Redesigning a Minibinder Against Arabidopsis Coatomer Subunit Zeta

The target is coatomer subunit zeta from Arabidopsis; the sequence used may be a single domain of it.

Target sequence: MILAVLFANSVGNVLIERFNGVPAEERLHWRSFLVKLGADNLKGVKNEELLVACHKSVYIVYTMLGDVSIFLVGKDEYDELALAETIYIITAAVKDVCGKPPTERVFLDKYGRICLCLDEIVWNGLLENTDKDRIKRLIRLKPPSEV

Starting minibinder: LVEEILRVFRGAVGDAPRFAELLGQMKSVIRDPNIARAFRSVQGDAAALIAQAEASDDPDERERLGRKQISLIRAFFNANPENGLLGDFLRAVN

Folding the sequences together gives this model.
């Protein structure tokens, strides 16, 4: 199960969080832990270079994309390899929505679309969609027809 | 607190004017410009989902689009769990 997906800005404020199978009382600790892990280790790291940590029986894979840090936490079948595959599906989708690795402002301008992408990629703690073109079709929004 | 907000929005799924009114009320209590920018994106995508749902004859597609509308609202509040927006919004609705 993917226990957590977290996006944070360059000062460590959370932009998006998703938890699955994590009790509500533990979420603040996880949030604080992940933000500190990123602050300690992501400075000077190349875009999309993956960092891996193991904490108790879970794997953490995290990276930078533009001004945004991205964290995945997985257990059981979601080891470092599965999480690495998942995070690259996510970064590809975010880059496609934003047109580039985002600044925080661009991320906020596309916030709704990014959330829709994330829900199609990871659903109930499971990787649902892996194909970039399918994800784009599933999130495509048509304007109302005037005809 | 988030679940109370979501219950209010769930009651408006399928009622586009009411859903839009709730979005307007939520926007009216946002003070931080960065939060307002994120919410504007959510509001635009919710409007597009509502329009798709109203154009669809398929009940399953309408239900799926309704769940996505709620997912947008949930995502917005999950990123801001400890701010006063929940209290301000609930007061505005009541």
């Amino acid at each position: 199960m993917i226990l957590a997906v977290l996006f944070a800005n360059s000062v460590g404020n959370v932009l998006i969080e998703r938890f699955n199978g994590v009790p509500a009382e533990e979420r603040l600790h996880w949030r604080s832990f992940l933000v500190k892990l990123g602050a300690d280790n992501l400075k000077g790291v190349k875009n999309e270079e993956l960092l891996v940590a193991c904490h108790k029986s879970v794997y953490i894979v995290y990276t930078m994309l533009g001004d945004v840090s991205i964290f995945l936490v997985g257990k059981d079948e979601y080891d470092e390899l599965a999480l690495a595959e998942t995070i690259y599906i996510i970064t590809a989708a975010v880059k496609d929505v934003c047109g580039k690795p985002p600044t925080e402002r661009v991320f906020l301008d596309k916030y709704g679309r990014i959330c829709l992408c994330l829900d199609e990629i990871v659903w109930n703690g499971l990787l649902e969609n892996t194909d970039k073109d399918r994800i784009k079709r599933l999130i495509r929004l048509k304007p109302p027809s005037e005809v | 607190l988030v679940e109370e907000i979501l219950r209010v929005f769930r009651g408006a799924v399928g009622d586009a004017p009411r859903f839009a009114e709730l979005l307007g009320q939520m926007k009216s209590v946002i003070r931080d410009p960065n939060i307002a920018r994120a919410f504007r994106s959510v509001q635009g995508d919710a409007a597009a989902l509502i329009a798709q749902a109203e154009a669809s004859d398929d009940p399953d597609e309408r239900e799926r689009l309704g769940r996505k509308q709620i997912s947008l609202i949930r995502a917005f509040f999950n990123a801001n769990p400890e701010n006063g927006l929940l209290g301000d919004f609930l007061r505005a609705v009541n």

The structures and binding effects described here, however plausible, were computed and never measured.

Round 1. The mutation was A75Y, on the binder's helix 4. The original alanine was a small side chain that touched only C115 of the target. With tyrosine there, the design was a far better predicted binder than the start, so A75Y was carried forward. Y75 reached much further than alanine had, resting against the target's I16, R18, C115, L118 and D119. Its side chain hydrogen-bonded to R18 and D119, and its backbone to Y111. The likely reason is that a large aromatic ring with a polar hydroxyl could use both the greasy and the charged parts of this patch, where a methyl group could use neither fully.

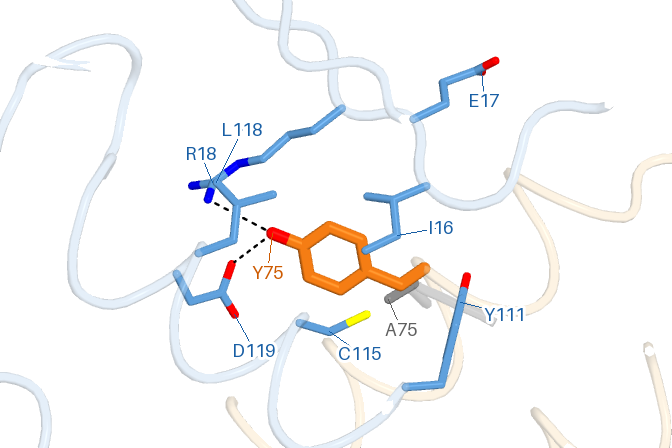
Close-up of A75Y, with the old side chain in gray, the new one in orange and the target's I16, E17, R18, Y111, C115, L118 and D119 in blue. The close-ups each come from a single predicted structure, whose polar contacts are dashed; the text counts only contacts that most of the models share.

Round 2. Next came L72Q, one helical turn before Y75. L72 sat against the target's G112 and L116. The glutamine version was a far poorer predicted binder, and L72 was kept. Q72 still lay against G112 and L116, and its side chain even gained a hydrogen bond to the backbone of G112, but the backbone hydrogen bond from Y75 to Y111 disappeared. A plausible reading is that a polar side chain was a poor substitute for a greasy one beside L116, and that the new hydrogen bond did not make up for it.

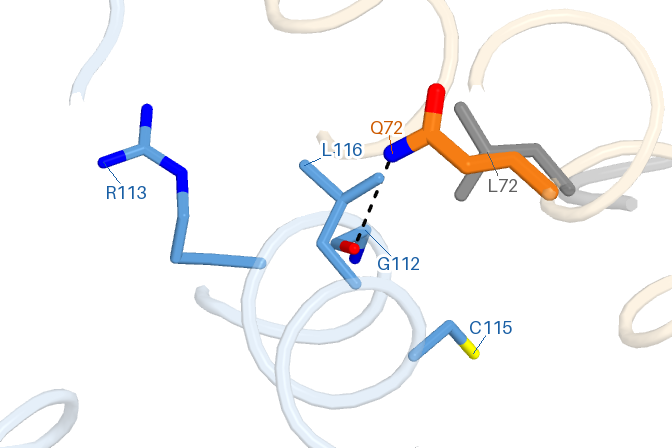
Close-up of L72Q, with the target's G112, R113, C115 and L116.

Round 3. Two mutations on helix 4 were made together, K68R + F76W. K68 lay along the target's L116, formed a salt bridge with E120 and hydrogen-bonded to the backbone of L138. F76 only grazed Y111. The pair came out behind in the prediction, and neither mutation was kept. R68 held on to every contact the lysine had made, and W76 settled more firmly against Y111. Elsewhere, the binder's Q52 lost its contact with L141. The contacts do not really explain the drop, and because the two changes were made together, neither can be blamed on its own.

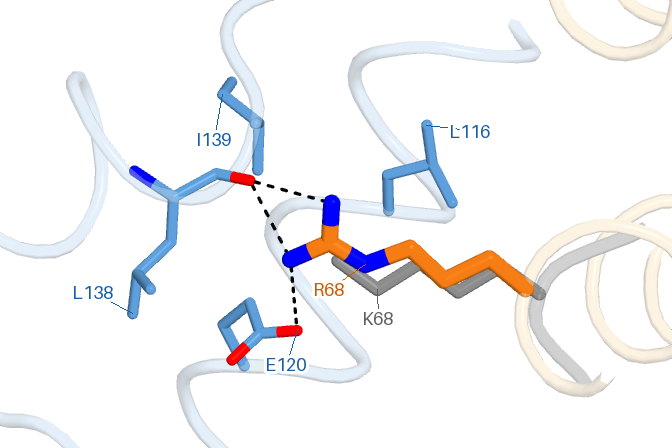
Close-up of K68R, with the target's L116, E120, L138 and I139.

Round 4. R74E reversed a charge on helix 4. R74, although next to Y75 in sequence, had no lasting contact with the target. The prediction barely moved, and the best design so far stayed as it was. E74 made no lasting contact either, which probably explains why even a full charge reversal mattered so little.

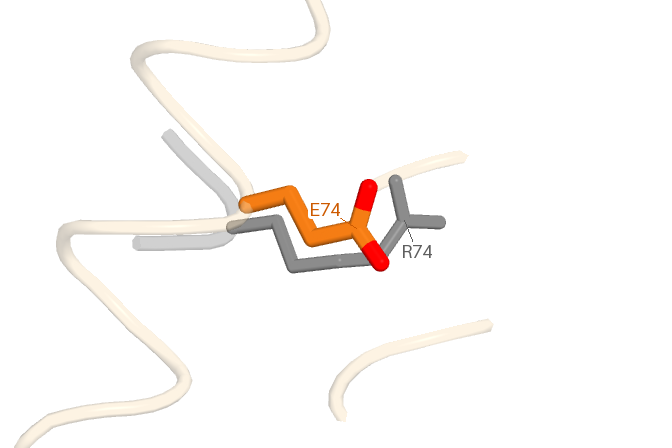
Close-up of R74E, where no target residue is close enough to be drawn.

Round 5. This round paired A48E on helix 3 with P81S in a loop. A48 rested against the target's L141, and P81 against R31. Together they made a better predicted binder, and both were carried forward. The contact list gives no obvious reason: E48 had no steady partner, S81 made only slight contact with R31, and the binder's D45, L49 and Q52 all let go of L141. The gain belongs to the pair, since nothing here separates the two changes. It does suggest that the contacts around L141 were not essential.

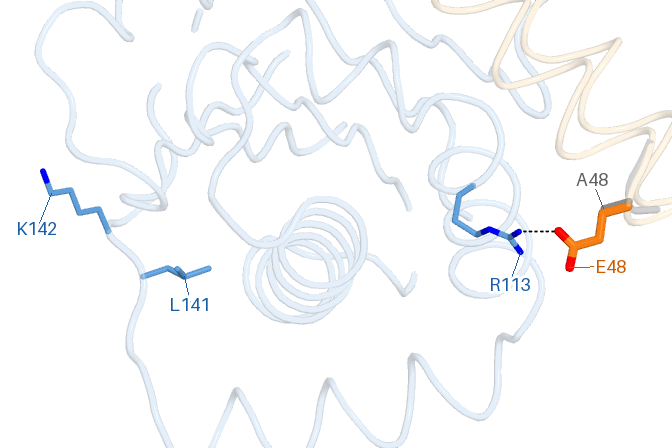
Close-up of A48E, with the target's R113, L141 and K142.

Round 6. R67A removed a positive charge from helix 4, at a position where the arginine had no steady contact with the target. The result was level with the best design so far, which was left unchanged. A67 touched nothing on the target either, so the simplest inference is that this side chain played little direct part in the interface.

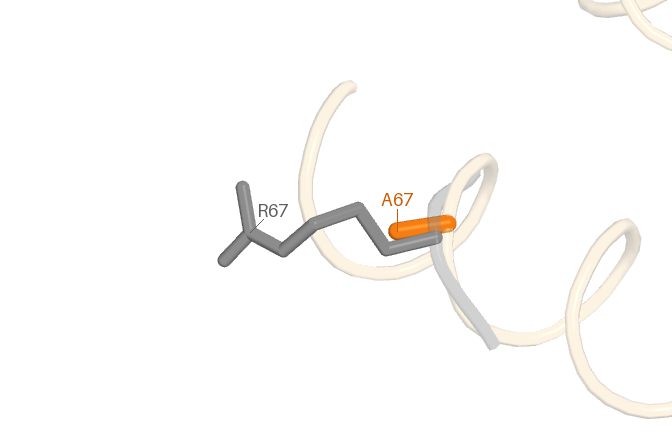
Close-up of R67A, where no target residue is close enough to be drawn.

Round 7. I5V trimmed a greasy side chain on helix 1. I5 did not touch the target, and the mutation was a small one, from one branched hydrophobic residue to another. The prediction was essentially unchanged, and I5 stayed. V5 was also clear of the target, so a neutral result fits both the location and the similarity of the two side chains.

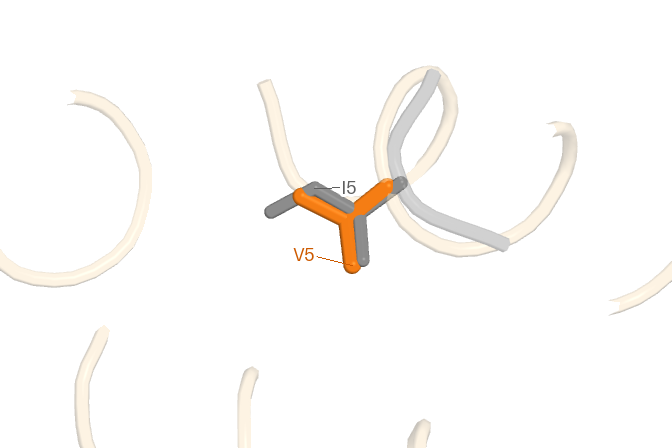
Close-up of I5V, with the old binder laid onto the new pose and no target residue close enough to be drawn.

Round 8. L49K put a charged residue on helix 3 in place of a greasy one. In the best design so far, L49 rested against the target's L116. The lysine version was predicted to bind about equally well, and was not adopted. K49 gave up the contact with L116 and ended up near R113, another positive charge. Neither change looks helpful on paper, so the contact from L49 was probably worth little to the prediction.

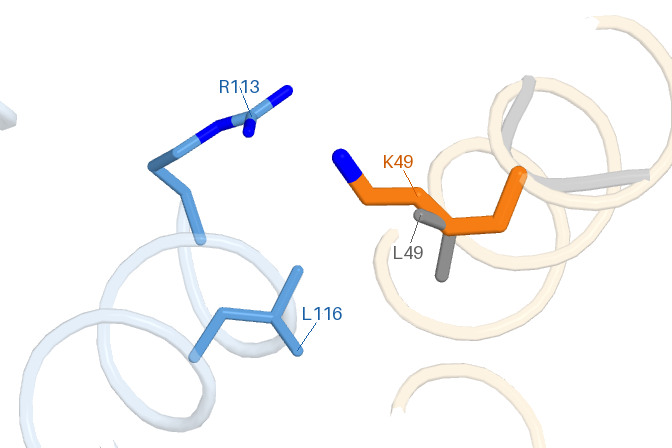
Close-up of L49K, with the old binder laid onto the new pose and the target's R113 and L116.

Round 9. K68I + E82V removed a charge at each of two positions. K68, on helix 4, lay against the target's L116 and formed a salt bridge with E120; E82, in a loop, only brushed R31. The double mutant was a far poorer predicted binder and was dropped. I68 kept just a trace of contact with L116 and could not form a salt bridge, while V82 had no steady contact. Losing the charge pairing with E120 is the likeliest cause, though E82V was never tried alone and may have contributed.

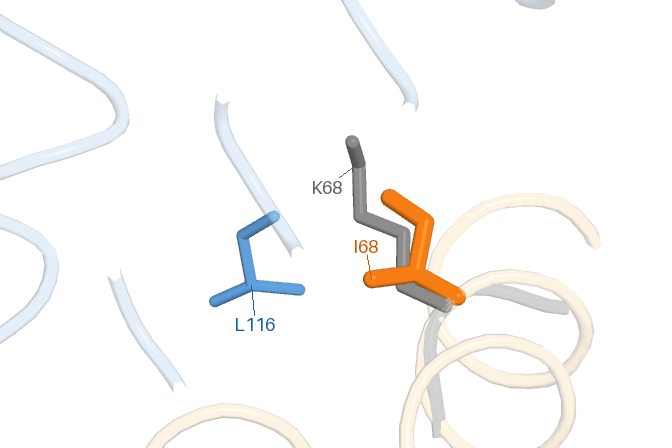
Close-up of K68I, with the old binder laid onto the new pose and the target's L116.

Round 10. N78D introduced a negative charge near the end of helix 4, where N78 had only a slight contact with the target's E17. The outcome was a near tie, and N78 was retained. D78 did form a salt bridge with the target's R18, but Y75 lost its own hydrogen bond to R18, and the binder's R74 moved up against that same arginine, like charge facing like. The gain and the losses may simply have offset each other.

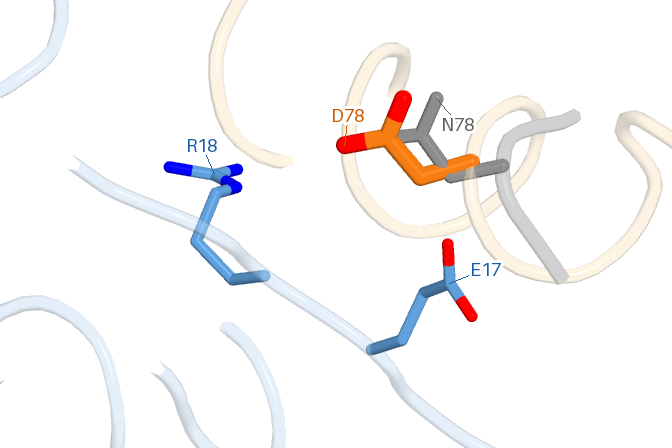
Close-up of N78D, with the target's E17 and R18.

Round 11. R74E was tried again, now in the background that also carried A48E and P81S. As before, R74 had no steady contact with the target. Again there was no real difference in predicted binding, and the arginine stayed. E74 came just within reach of R18. Opposite charges might be expected to help, but so slight a contact probably added little.

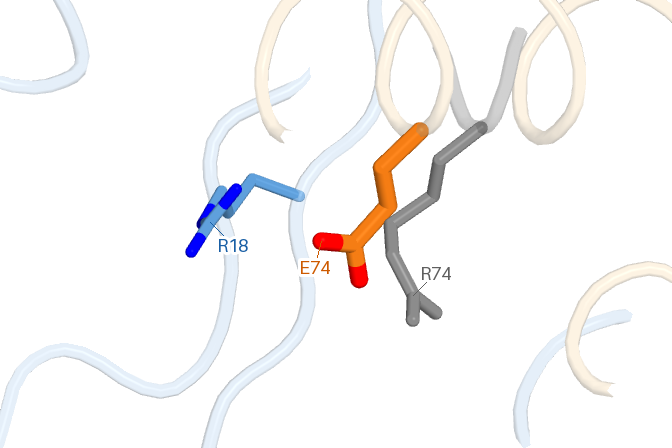
Close-up of R74E, with the target's R18.

Round 12. L49F + Y75H changed one residue on each of the two helices at the interface. L49 rested against the target's L116, while Y75 held the broad set of contacts it had gained in round 1, with I16, R18, C115, L118 and D119. The pair was a far poorer predicted binder, and neither mutation was kept. F49 still touched L116. H75 kept C115 and D119, including a hydrogen bond to D119, but lost I16, R18 and L118, and the binder's D45 came away from G112. The smaller ring's shorter reach is a reasonable suspect, although this round alone cannot separate the two mutations.

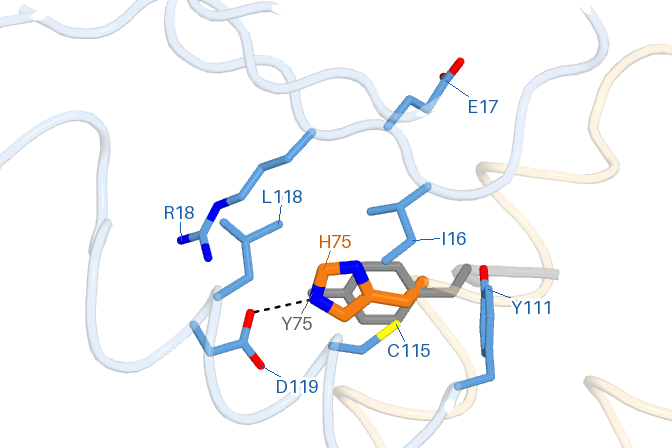
Close-up of Y75H, with the target's I16, E17, R18, Y111, C115, L118 and D119.

Round 13. A38L + N78D combined a larger side chain on helix 3 with the aspartate from round 10. A38 rested against the target's Y111, and N78 just touched E17. This version came out behind in the prediction and was set aside. L38 touched both L108 and Y111, and D78 had only slight contact with E17 and R31. Since N78D alone had made no real difference, suspicion falls on A38L. Its added contact did not help; perhaps the extra bulk fitted poorly there.

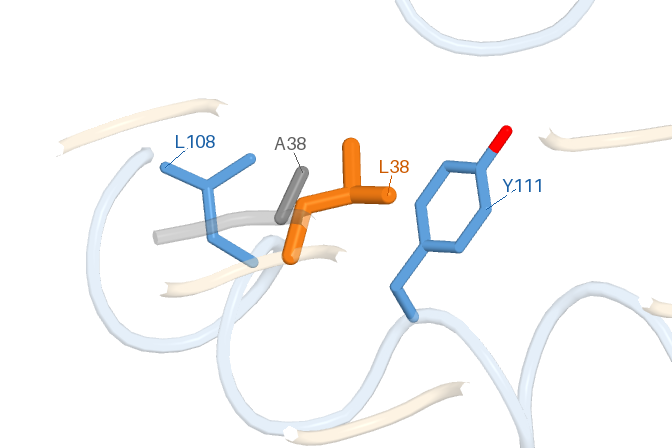
Close-up of A38L, with the target's L108 and Y111.

Round 14. E63A + N78D used the same aspartate with a different partner. E63, on helix 4, had no steady contact with the target, and N78 again only grazed E17. The prediction held level, and neither mutation was adopted. A63 also touched nothing. D78 made slight contacts with E17, R18 and R31, while the binder's R74 again lay against the like-charged R18. That crowding of positive charge may have cancelled any benefit from the aspartate.

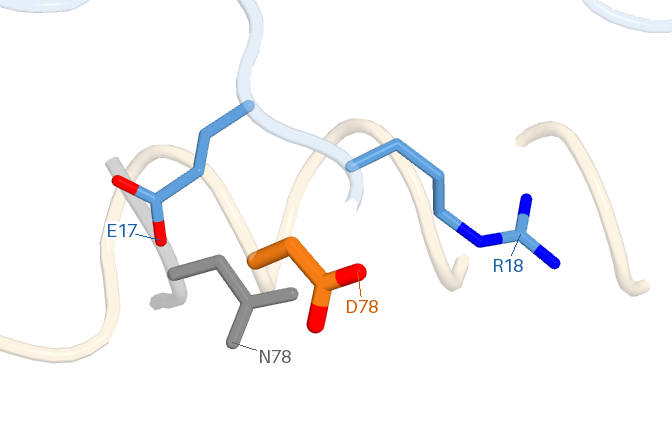
Close-up of N78D, with the target's E17 and R18.

Round 15. Y75V replaced the tyrosine with a small greasy residue. At stake were its contacts with I16, R18, C115, L118 and D119, and its hydrogen bonds to R18 and D119. The valine version was a far poorer predicted binder, and Y75 stayed. The model did not settle on a reliable placement for this variant, so its contacts cannot be compared. Valine has neither an aromatic ring nor a hydroxyl, which probably accounts for much of the loss.

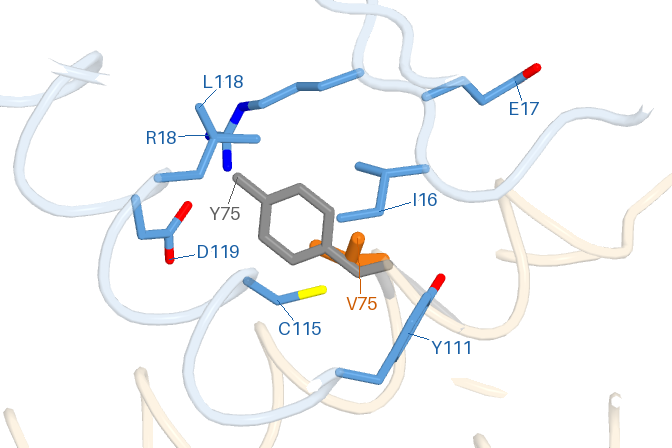
Close-up of Y75V, with the variant laid onto the earlier design's pose and the target's I16, E17, R18, Y111, C115, L118 and D119.

Round 16. R7E + R67A altered two arginines, on helix 1 and helix 4, neither of which had a steady contact with the target. Predicted binding was practically the same, and both arginines remained. The replacements did not touch the target either, so the neutral result was in keeping with their position away from the interface.

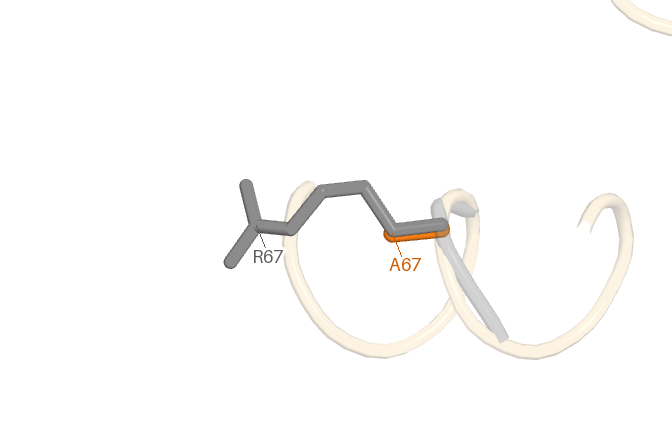
Close-up of R67A, where no target residue is close enough to be drawn.

Round 17. R7E + R74E reversed two charges, on helix 1 and helix 4, again at positions without steady target contacts. The double mutant matched the best design so far without passing it, and was not carried forward. E7 stayed clear of the target and E74 only skimmed R18. The binder's D45 now touched R113 and L141, and E48 touched L141. These extra contacts brought no predicted gain, in line with the earlier sign that the L141 area counted for little.

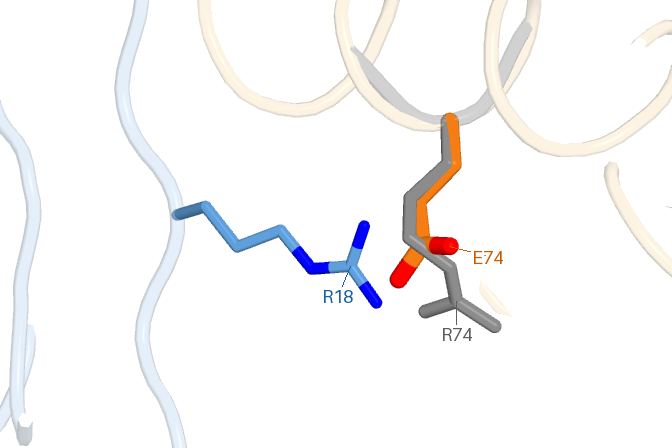
Close-up of R74E, with the old binder laid onto the new pose and the target's R18.

The overall best was the design from round 5, which carries A75Y, A48E and P81S and is a far better predicted binder than the start.

Final design: LVEEILRVFRGAVGDAPRFAELLGQMKSVIRDPNIARAFRSVQGDAAELIAQAEASDDPDERERLGRKQISLIRYFFNANSENGLLGDFLRAVN

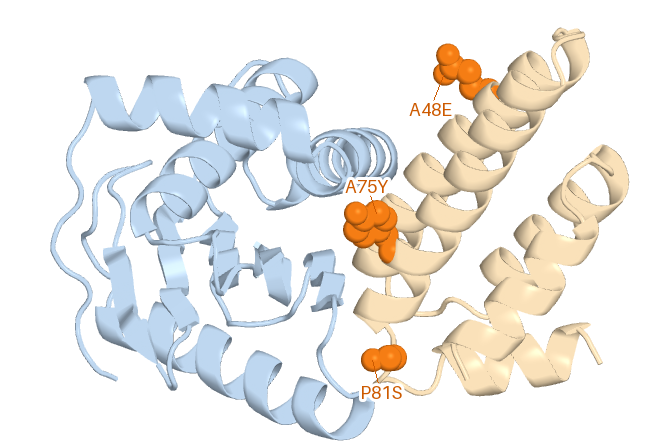
The whole final complex, with the target in pale blue, the binder in pale orange and the side chains that differ from the start as orange spheres.

What this target wants from a binder, according to these predictions, is two helices with a few well-chosen side chains. Position 75 matters most clearly. The predictions favor tyrosine, which is large, aromatic and able to hydrogen-bond, in the patch formed by I16, R18, C115, L118 and D119. Alanine and valine both did far worse there, and histidine did too, though only alongside L49F.

Position 72 favors a greasy side chain against G112 and L116, and glutamine was a poor replacement. Position 68 appears to want a positive charge facing E120. Lysine is the safest choice, because both alternatives scored lower, though each was tested with a second mutation. At position 38, against Y111, a small residue looks preferable to leucine.

On helix 3, the final model also shows R37 paired with D109, S41 hydrogen-bonding to the backbone of D109, Y111 and G112, and D45 to the backbone of R113. None of these was mutated, so their importance is an inference.

Positions 5, 7, 63, 67 and 74 tolerated change and offer little leverage. Leucine 49 could become lysine at no predicted cost. A48E and P81S helped as a pair, for reasons the contacts do not show. The main things to avoid are shrinking residue 75, placing a polar side chain at 72, removing the charge at 68, and crowding more positive charge around R18.